The surface this nanobody is modelled against lies near the N-terminus of RelE/StbE, an mRNA interferase from Actinomycetes. It takes in a short loop, a strand and a helical stretch, and mixes hydrophobic side chains with charged ones.

Target: MSGWHLEITRDALKTLGKIDKPMRRRLQTAIDNLADNPRPNGVVALTSEPGYLRLRVGDYRVIYRVEDERLVVVVVDLGHRREIYDR

Starting nanobody: QVQLVESGGGLVQAGGSLRLSCAASGRTSVFPVMAWFRQAPGKEREFVAAVRSGGSTYYADSVKGRFTISRDNAKNTVFLQMNSLKPEDTAVYYCAADYVADLGTAEDDYGYWGQGTQVTVSS

Modelled complex:
């Protein structure tokens, strides 16, 4: 059974490190699960950035893309919903 | 799903050597930090050594000069070369990894754990 490779950008890793441990662990689990199912229920496609998806984890959002031809999920950004929407 | 699987444990005489391996299987990229912890019977789990993907290392004082941590990023595998083993090194050795732990020494700095491998050093 093939799976997806997970890549996390340096910027996303830096942001993840600034989040307190309880929430960080929830985010890590949700991100890891994307390698098993890159399009889980409730994921929203970003209309303003074609090809990108948004995963909700509590008050946080994970921005990522799925490269189907490479079987890779690339997490490019994450943050509190207020920070993601304000940008 | 990420799994950390340790190997290389066993029984060895004091003064001997062992090399532990831990492979991170699954669909994740290279972990930025991997580490070894150990737990002797009746004691709390304690930090042994950590290594960054870039090669930087950090060791507990009790193992400096005797243990060497290294890694193979292509295989997402970490190793612990243990030389000059002593009976007090007897423990279950655990592999740990995290996306952001840096060279953290606390158990809760690491989010991914193996099930452990027994190392027994006889006098």
């Amino acid at each position: 059974m093939s799976g997806w490779h997970l890549e996390i950008t340096r910027d996303a890793l830096k942001t993840l490190g600034k989040i307190d441990k309880p929430m960080r662990r929830r985010l890590q689990t949700a991100i890891d699960n994307l390698a098993d199912n890159p399009r889980p229920n409730g994921v929203v496609a970003l209309t303003s950035e074609p090809g990108y998806l948004r995963l909700r984890v509590g008050d946080y959002r994970v921005i990522y893309r799925v490269e189907d031809e490479r079987l890779v999920v690339v997490v490019v950004d994450l943050g509190h919903r207020r920070e993601i929407y304000d940008r | 799903q990420v799994q950390l699987v340790e190997s290389g444990g066993g029984l060895v005489q004091a003064g001997g050597s062992l090399r532990l391996s831990c492979a991170a299987s699954g669909r994740t990229s290279v972990f930025p930090v991997m580490a070894w912890f150990r737990q002797a019977p009746g004691k709390e789990r304690e930090f042994v050594a950590a290594v960054r993907s870039g090669g930087s290392t950090y060791y507990a004082d009790s193992v400096k000069g005797r243990f060497t941590i290294s890694r193979d990023n292509a295989k997402n595998t970490v190793f612990l070369q243990m030389n000059s083993l002593k009976p007090e090194d007897t423990a279950v050795y655990y592999c740990a990894a995290d996306y952001v732990a840096d060279l953290g020494t606390a158990e809760d700095d690491y989010g991914y754990w193996g099930q452990g491998t027994q190392v027994t050093v006889s006098s």

Every structure and outcome here is a computer prediction, with no lab measurement behind it. Residues are numbered sequentially along each chain, and all swaps are in the nanobody, mostly a residue or two within its three binding loops, CDR1 to CDR3. Each mutant is built on the best design so far and compared with it. The starting design has no reliable placement on the target, so its contacts are unknown.

Is tyrosine 110 to isoleucine, in CDR3, likely to strengthen binding?

Result: No, it probably weakens it. A branched aliphatic side chain replaces the aromatic ring, but the pose remains too uncertain to say why that hurts. The starting design stays.

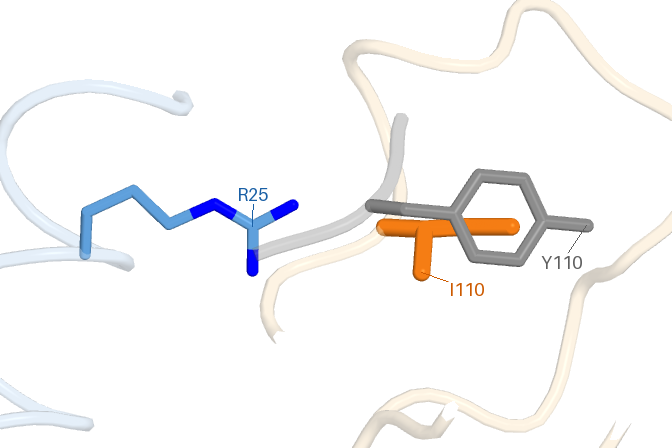
Tyrosine 110 to isoleucine with the target's Arg25; close-ups show the old side chain in gray, the new one in orange and target residues in blue. Throughout, dashed lines are the polar contacts of just the one model drawn; a bond that most other predictions lack is treated as absent in the text.

Would aspartate 109 to glycine with tyrosine 110 to glycine, both in CDR3, disrupt binding?

Result: Yes, binding is predicted to suffer. Adjacent glycines may make the loop floppier, though there is no dependable pose to check this against. Both swaps are dropped.

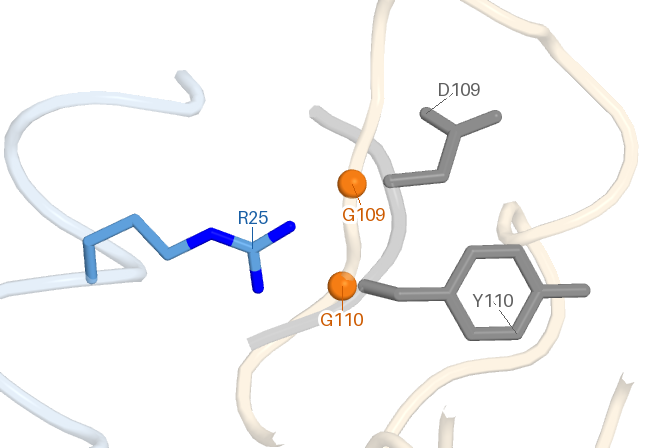
Aspartate 109 and tyrosine 110 to glycine with the target's Arg25, the old binder laid onto the new pose.

Is predicted binding better with tyrosine 99 to arginine and aspartate 108 to glutamate, also in CDR3?

Result: No, worse. One swap adds a positive charge and the other lengthens an acid. The nanobody still fails to settle, and neither is kept.

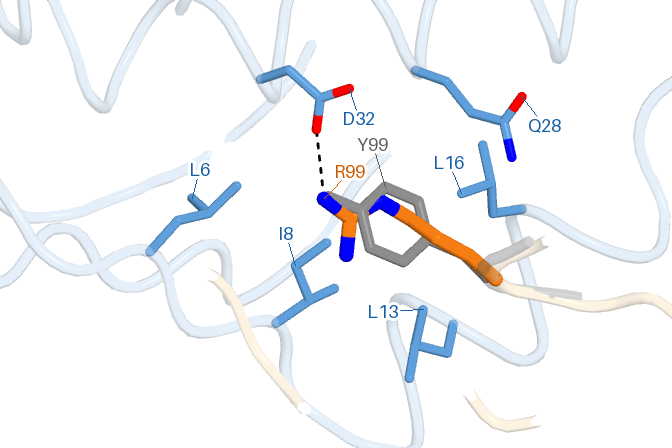
Tyrosine 99 to arginine with the target's Ile8, Leu16, Gln28 and Asp32.

What outcome should we expect from serine 29 to phenylalanine and proline 32 to tyrosine, in CDR1?

Result: Likely impaired binding relative to the start. The added rings bring no convincing pose, so the cause is unclear and the pair is discarded.

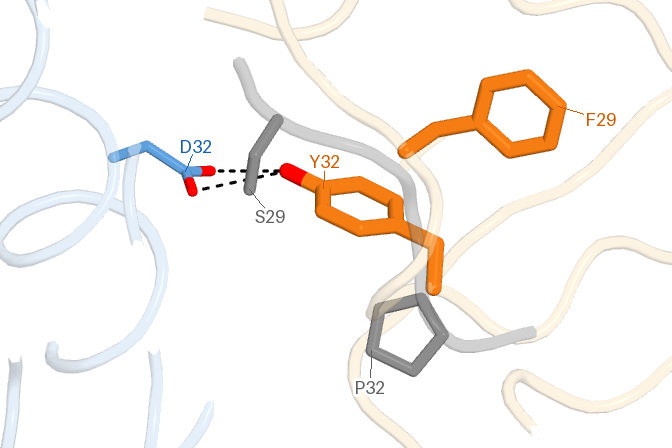
Serine 29 to phenylalanine and proline 32 to tyrosine with the target's Asp32, the old binder laid onto the new pose.

What's the likely effect of arginine 27 to histidine in CDR1 with aspartate 98 to glutamine in CDR3?

Result: Likely a loss in binding. Two charged side chains become largely neutral, but with the placement unresolved, neither can be blamed. The starting design stands.

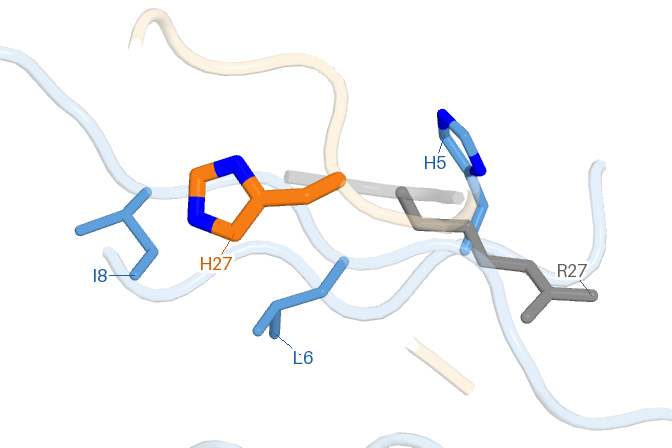
Arginine 27 to histidine with the target's His5, Leu6 and Ile8, the old binder laid onto the new pose.

Are tyrosine 99 to aspartate and aspartate 109 to methionine likely to strengthen binding?

Result: No, they probably weaken it. In effect, a negative charge moves along CDR3 and an aromatic ring disappears. No trustworthy contacts emerge to explain the drop, and both swaps are set aside.

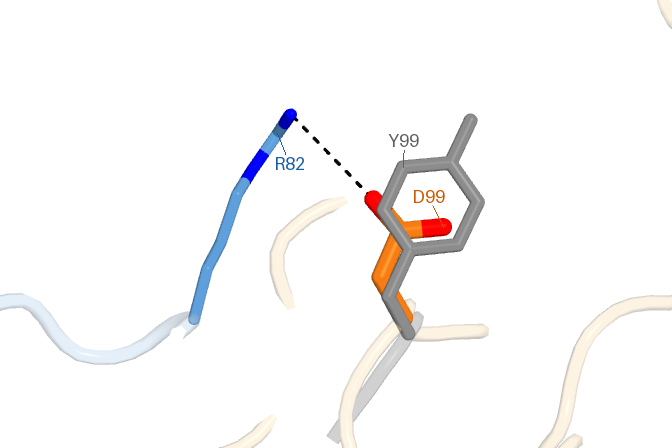
Tyrosine 99 to aspartate with the target's Arg82, the old binder laid onto the new pose.

Would tyrosine 110 to serine and tyrosine 112 to leucine, at the end of CDR3, disrupt binding?

Result: Yes, predicted binding is weaker. Losing two aromatic rings could remove useful packing surface, though the pose is again in doubt. Neither swap carries forward.

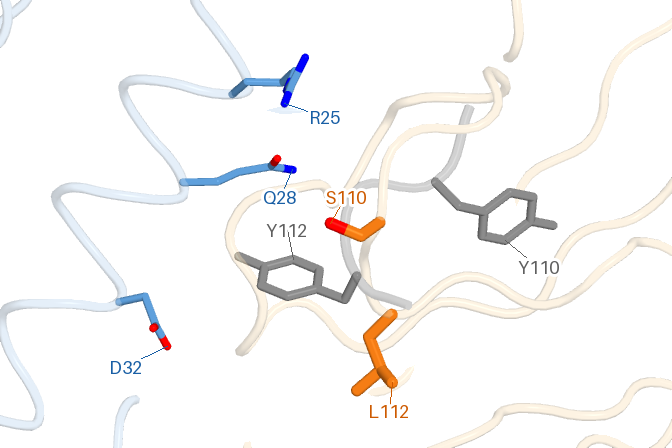
Tyrosine 110 to serine and tyrosine 112 to leucine with the target's Arg25, Gln28 and Asp32.

Is the nanobody expected to bind better with serine 29 to alanine in CDR1 and glycine 54 to serine in CDR2?

Result: Yes, far better, and a well-defined pose appears. Ala29 rests against Leu6 and Ile8 on the target's strand, while the nanobody's Ser54 makes no lasting contact. A small nonpolar group plausibly suits that hydrophobic patch better than serine's hydroxyl or the bulky phenylalanine tried earlier, although paired swaps leave the credit unassigned. This becomes the best design so far.

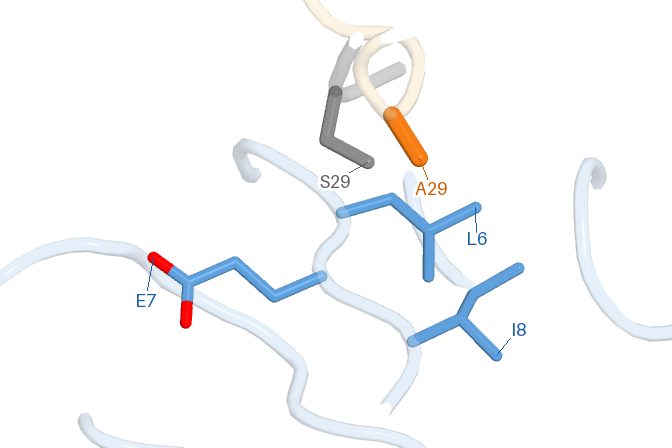
Serine 29 to alanine with the target's Leu6, Glu7 and Ile8.

What should we expect from proline 32 to glutamine, at a CDR1 position that only grazes the target's Leu13?

Result: Likely much improved binding, and the swap is kept. Gln32 itself has no steady partner. Instead, the nanobody's Val100 meets the target's Leu13 as Tyr99 leaves it, and the nanobody's Gln1 loses a backbone hydrogen bond to the target's Asp36. Replacing rigid proline may let the loops reseat, given a suitable substitute, but the contacts alone don't explain so large a gain.

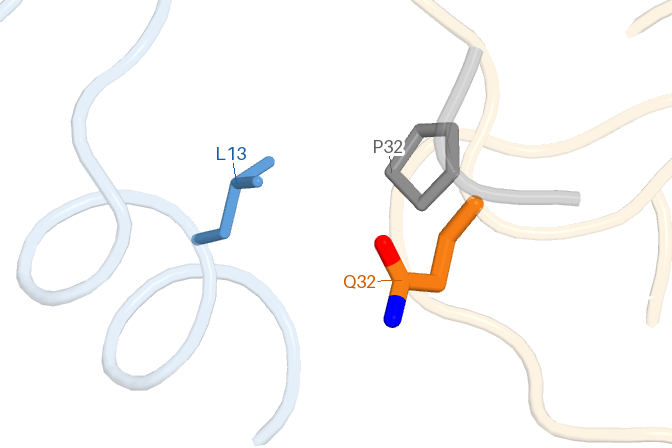
Proline 32 to glutamine with the target's Leu13.

What's the likely effect of valine 30 to isoleucine in CDR1 and serine 53 to valine in CDR2? Neither old residue consistently touches the target.

Result: Likely a gain in binding, so both are kept. The new side chains also stay off the target, but the nanobody's Gln32 now packs against the target's Leu13, and its Asp108 against Lys21. The benefit looks indirect, perhaps through loop shape.

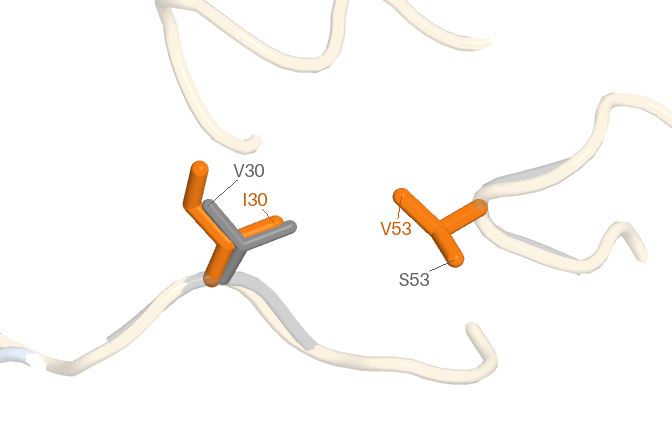
Valine 30 to isoleucine and serine 53 to valine, with no target residue near enough to draw.

Are tyrosine 99 to valine and glycine 111 to leucine likely to strengthen binding? In CDR3, Tyr99 lies against the target's Ile8, Gln28 and Asp32 and hydrogen bonds to that aspartate, while Gly111 just brushes Arg25.

Result: No, they probably weaken it greatly, and the pose becomes unreliable. Valine lacks tyrosine's reach and hydroxyl, and leucine may crowd a spot that suited glycine. Either could be responsible, and both are dropped.

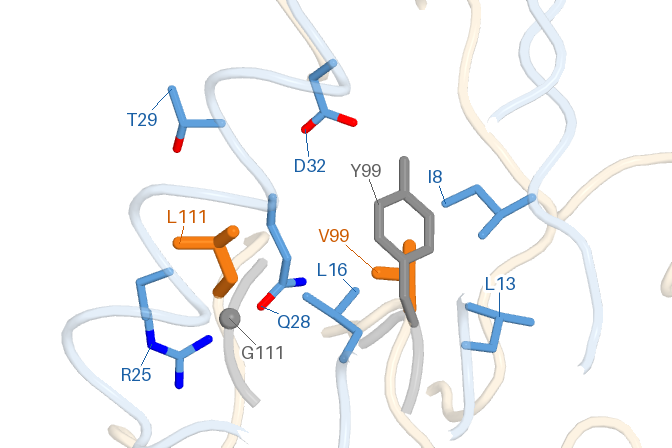
Tyrosine 99 to valine and glycine 111 to leucine with the target's Ile8, Arg25, Gln28 and Asp32.

Would tyrosine 99 to isoleucine on its own disrupt binding? It replaces the same ring that spans the target's Ile8, Gln28 and Asp32.

Result: Yes, severely, according to the prediction. Ile99 touches the target's Leu16 and Gln28 but loses Ile8 and Asp32. The nanobody's Thr28 picks up a hydrogen bond to that aspartate, while its Ala29 slips off Leu6. Hydrophobicity alone seems insufficient here, probably because the site calls for both a broad ring and a polar tip. Tyrosine stays.

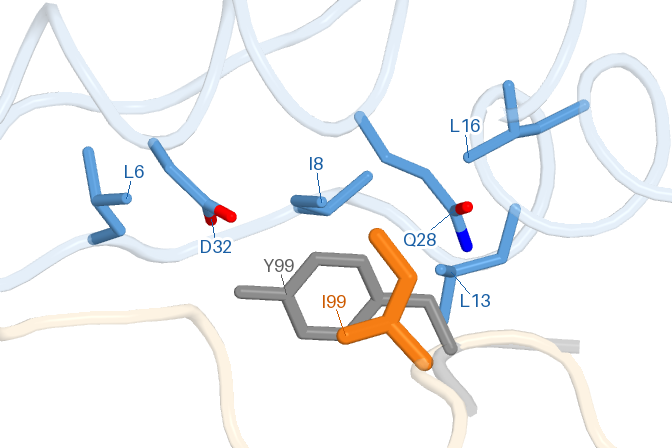
Tyrosine 99 to isoleucine with the target's Ile8, Leu16, Gln28 and Asp32.

Is predicted binding better with arginine 52 to leucine and tyrosine 58 to lysine? Both old residues sit in CDR2, without stable target contacts.

Result: Yes, better, and the pair joins the best design so far. Neither replacement engages the target, but the nanobody's Tyr99 adds packing against the target's Leu16. CDR2 may influence how neighboring loops sit, though the contacts don't show how.

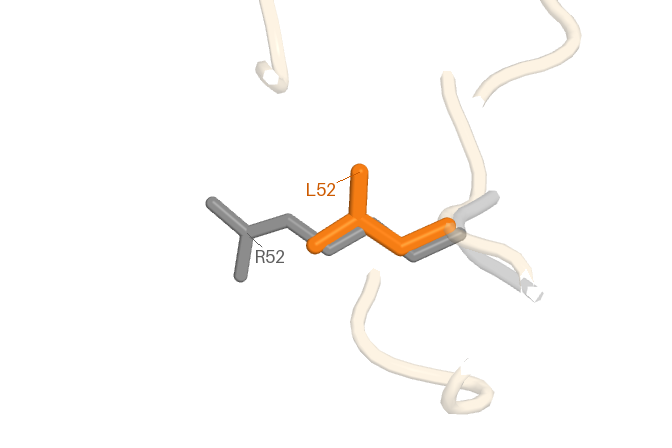
Arginine 52 to leucine, with no target residue close enough to show.

What outcome is expected from arginine 27 to glutamate and valine 100 to aspartate? Arg27, in CDR1, lies along the target's Gly3 and Trp4 and hydrogen bonds to His5. Val100, in CDR3, nestles against the target's Gly17 and Arg24.

Result: Likely much impaired binding, with no clear pose left. Glutamate cannot donate hydrogen bonds as arginine does, and aspartate may be costly to bury where valine fitted, even beside an arginine. Their effects can't be separated, and neither is kept.

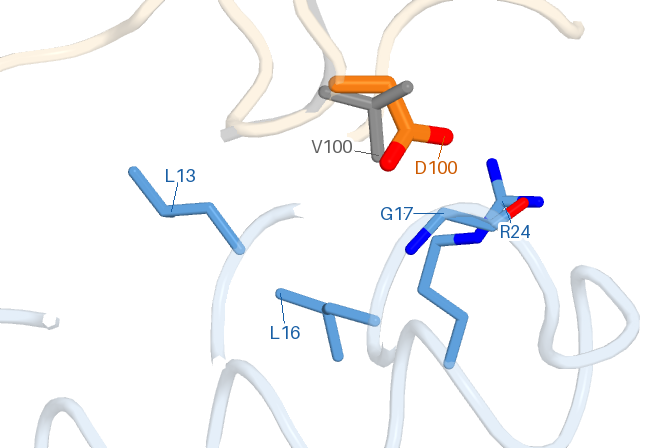
Valine 100 to aspartate with the target's Leu13, Leu16, Gly17 and Arg24, the mutant laid onto the earlier design's pose.

What's the likely effect of aspartate 98 to methionine with tyrosine 99 to lysine? In CDR3, Asp98 forms a salt bridge with the target's Arg25 and a hydrogen bond to Gln28. Tyr99 covers the target's Ile8, Leu16, Gln28 and Asp32, hydrogen bonding to the last.

Result: Likely a large loss in binding, and the placement turns uncertain. Methionine cannot make the salt bridge, and lysine, though it could pair with an aspartate, is probably a poor stand-in for the ring. Both are rejected.

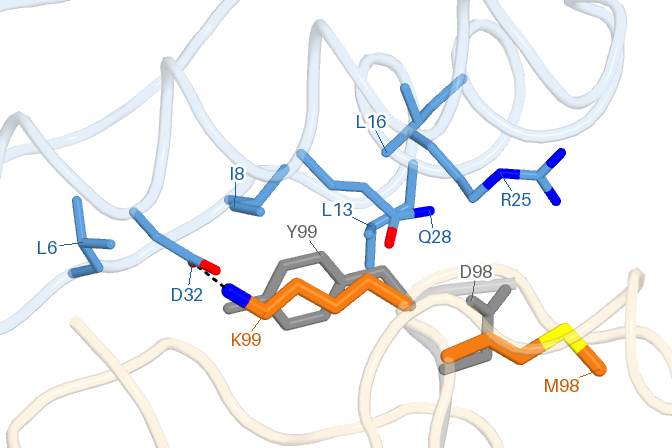
Aspartate 98 to methionine and tyrosine 99 to lysine with the target's Ile8, Leu16, Arg25, Gln28 and Asp32.

Is aspartate 98 to valine alone likely to strengthen binding? This is the acid that holds the target's Arg25 and Gln28.

Result: No, it probably weakens it sharply. Val98 only skims the target's Gln28, the salt bridge is gone, and the nanobody's Asp108 loses its backbone hydrogen bond to Lys21. The charge appears to help anchor CDR3, consistent with the losses in mutants carrying glutamine or methionine here. Aspartate stays.

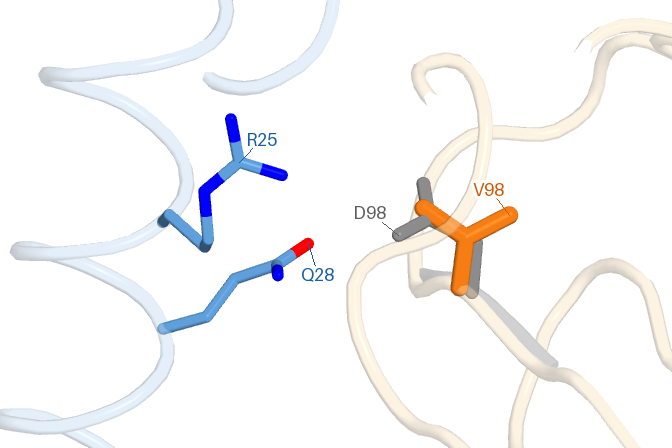
Aspartate 98 to valine with the target's Arg25 and Gln28.

The best design overall carries Ala29, Ile30 and Gln32 in CDR1 and Leu52, Val53, Ser54 and Lys58 in CDR2, with CDR3 unchanged. It has a confidently modelled interface and is predicted to bind far better than the start.

Final nanobody: QVQLVESGGGLVQAGGSLRLSCAASGRTAIFQVMAWFRQAPGKEREFVAAVLVSGSTKYADSVKGRFTISRDNAKNTVFLQMNSLKPEDTAVYYCAADYVADLGTAEDDYGYWGQGTQVTVSS

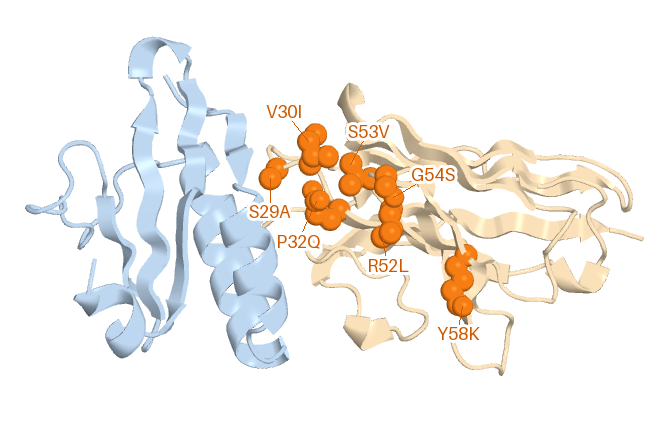
The final complex, with the target pale blue, the nanobody pale orange and side chains that differ from the start shown as orange spheres.

For this target, the predictions favor an interface centered on CDR3. The best evidence is for an acid at position 98, facing the target's Arg25 and Gln28, and a tyrosine at 99, bridging its hydrophobic Ile8 and Leu16 and polar Gln28 and Asp32. Around these, the nanobody's compact Val100 fits against the target's Gly17 and Arg24, its Asp108 and Asp109 form salt bridges with Lys21, and its Tyr112 packs against Gln28 and hydrogen bonds to Asp32. Framework Val2 also leans on that aspartate.

In CDR1, the predictions favor arginine at 27 along the target's Gly3 to His5, a small nonpolar residue at 29 against Leu6 and Ile8, and glutamine over proline at 32, beside Leu13. CDR2 seems to contribute indirectly. Above all, they argue against giving up the acid at 98 or the tyrosine at 99. More tentatively, since the evidence comes from paired swaps, they discourage acids at 27 and 100 and bulky side chains at 29 and 111.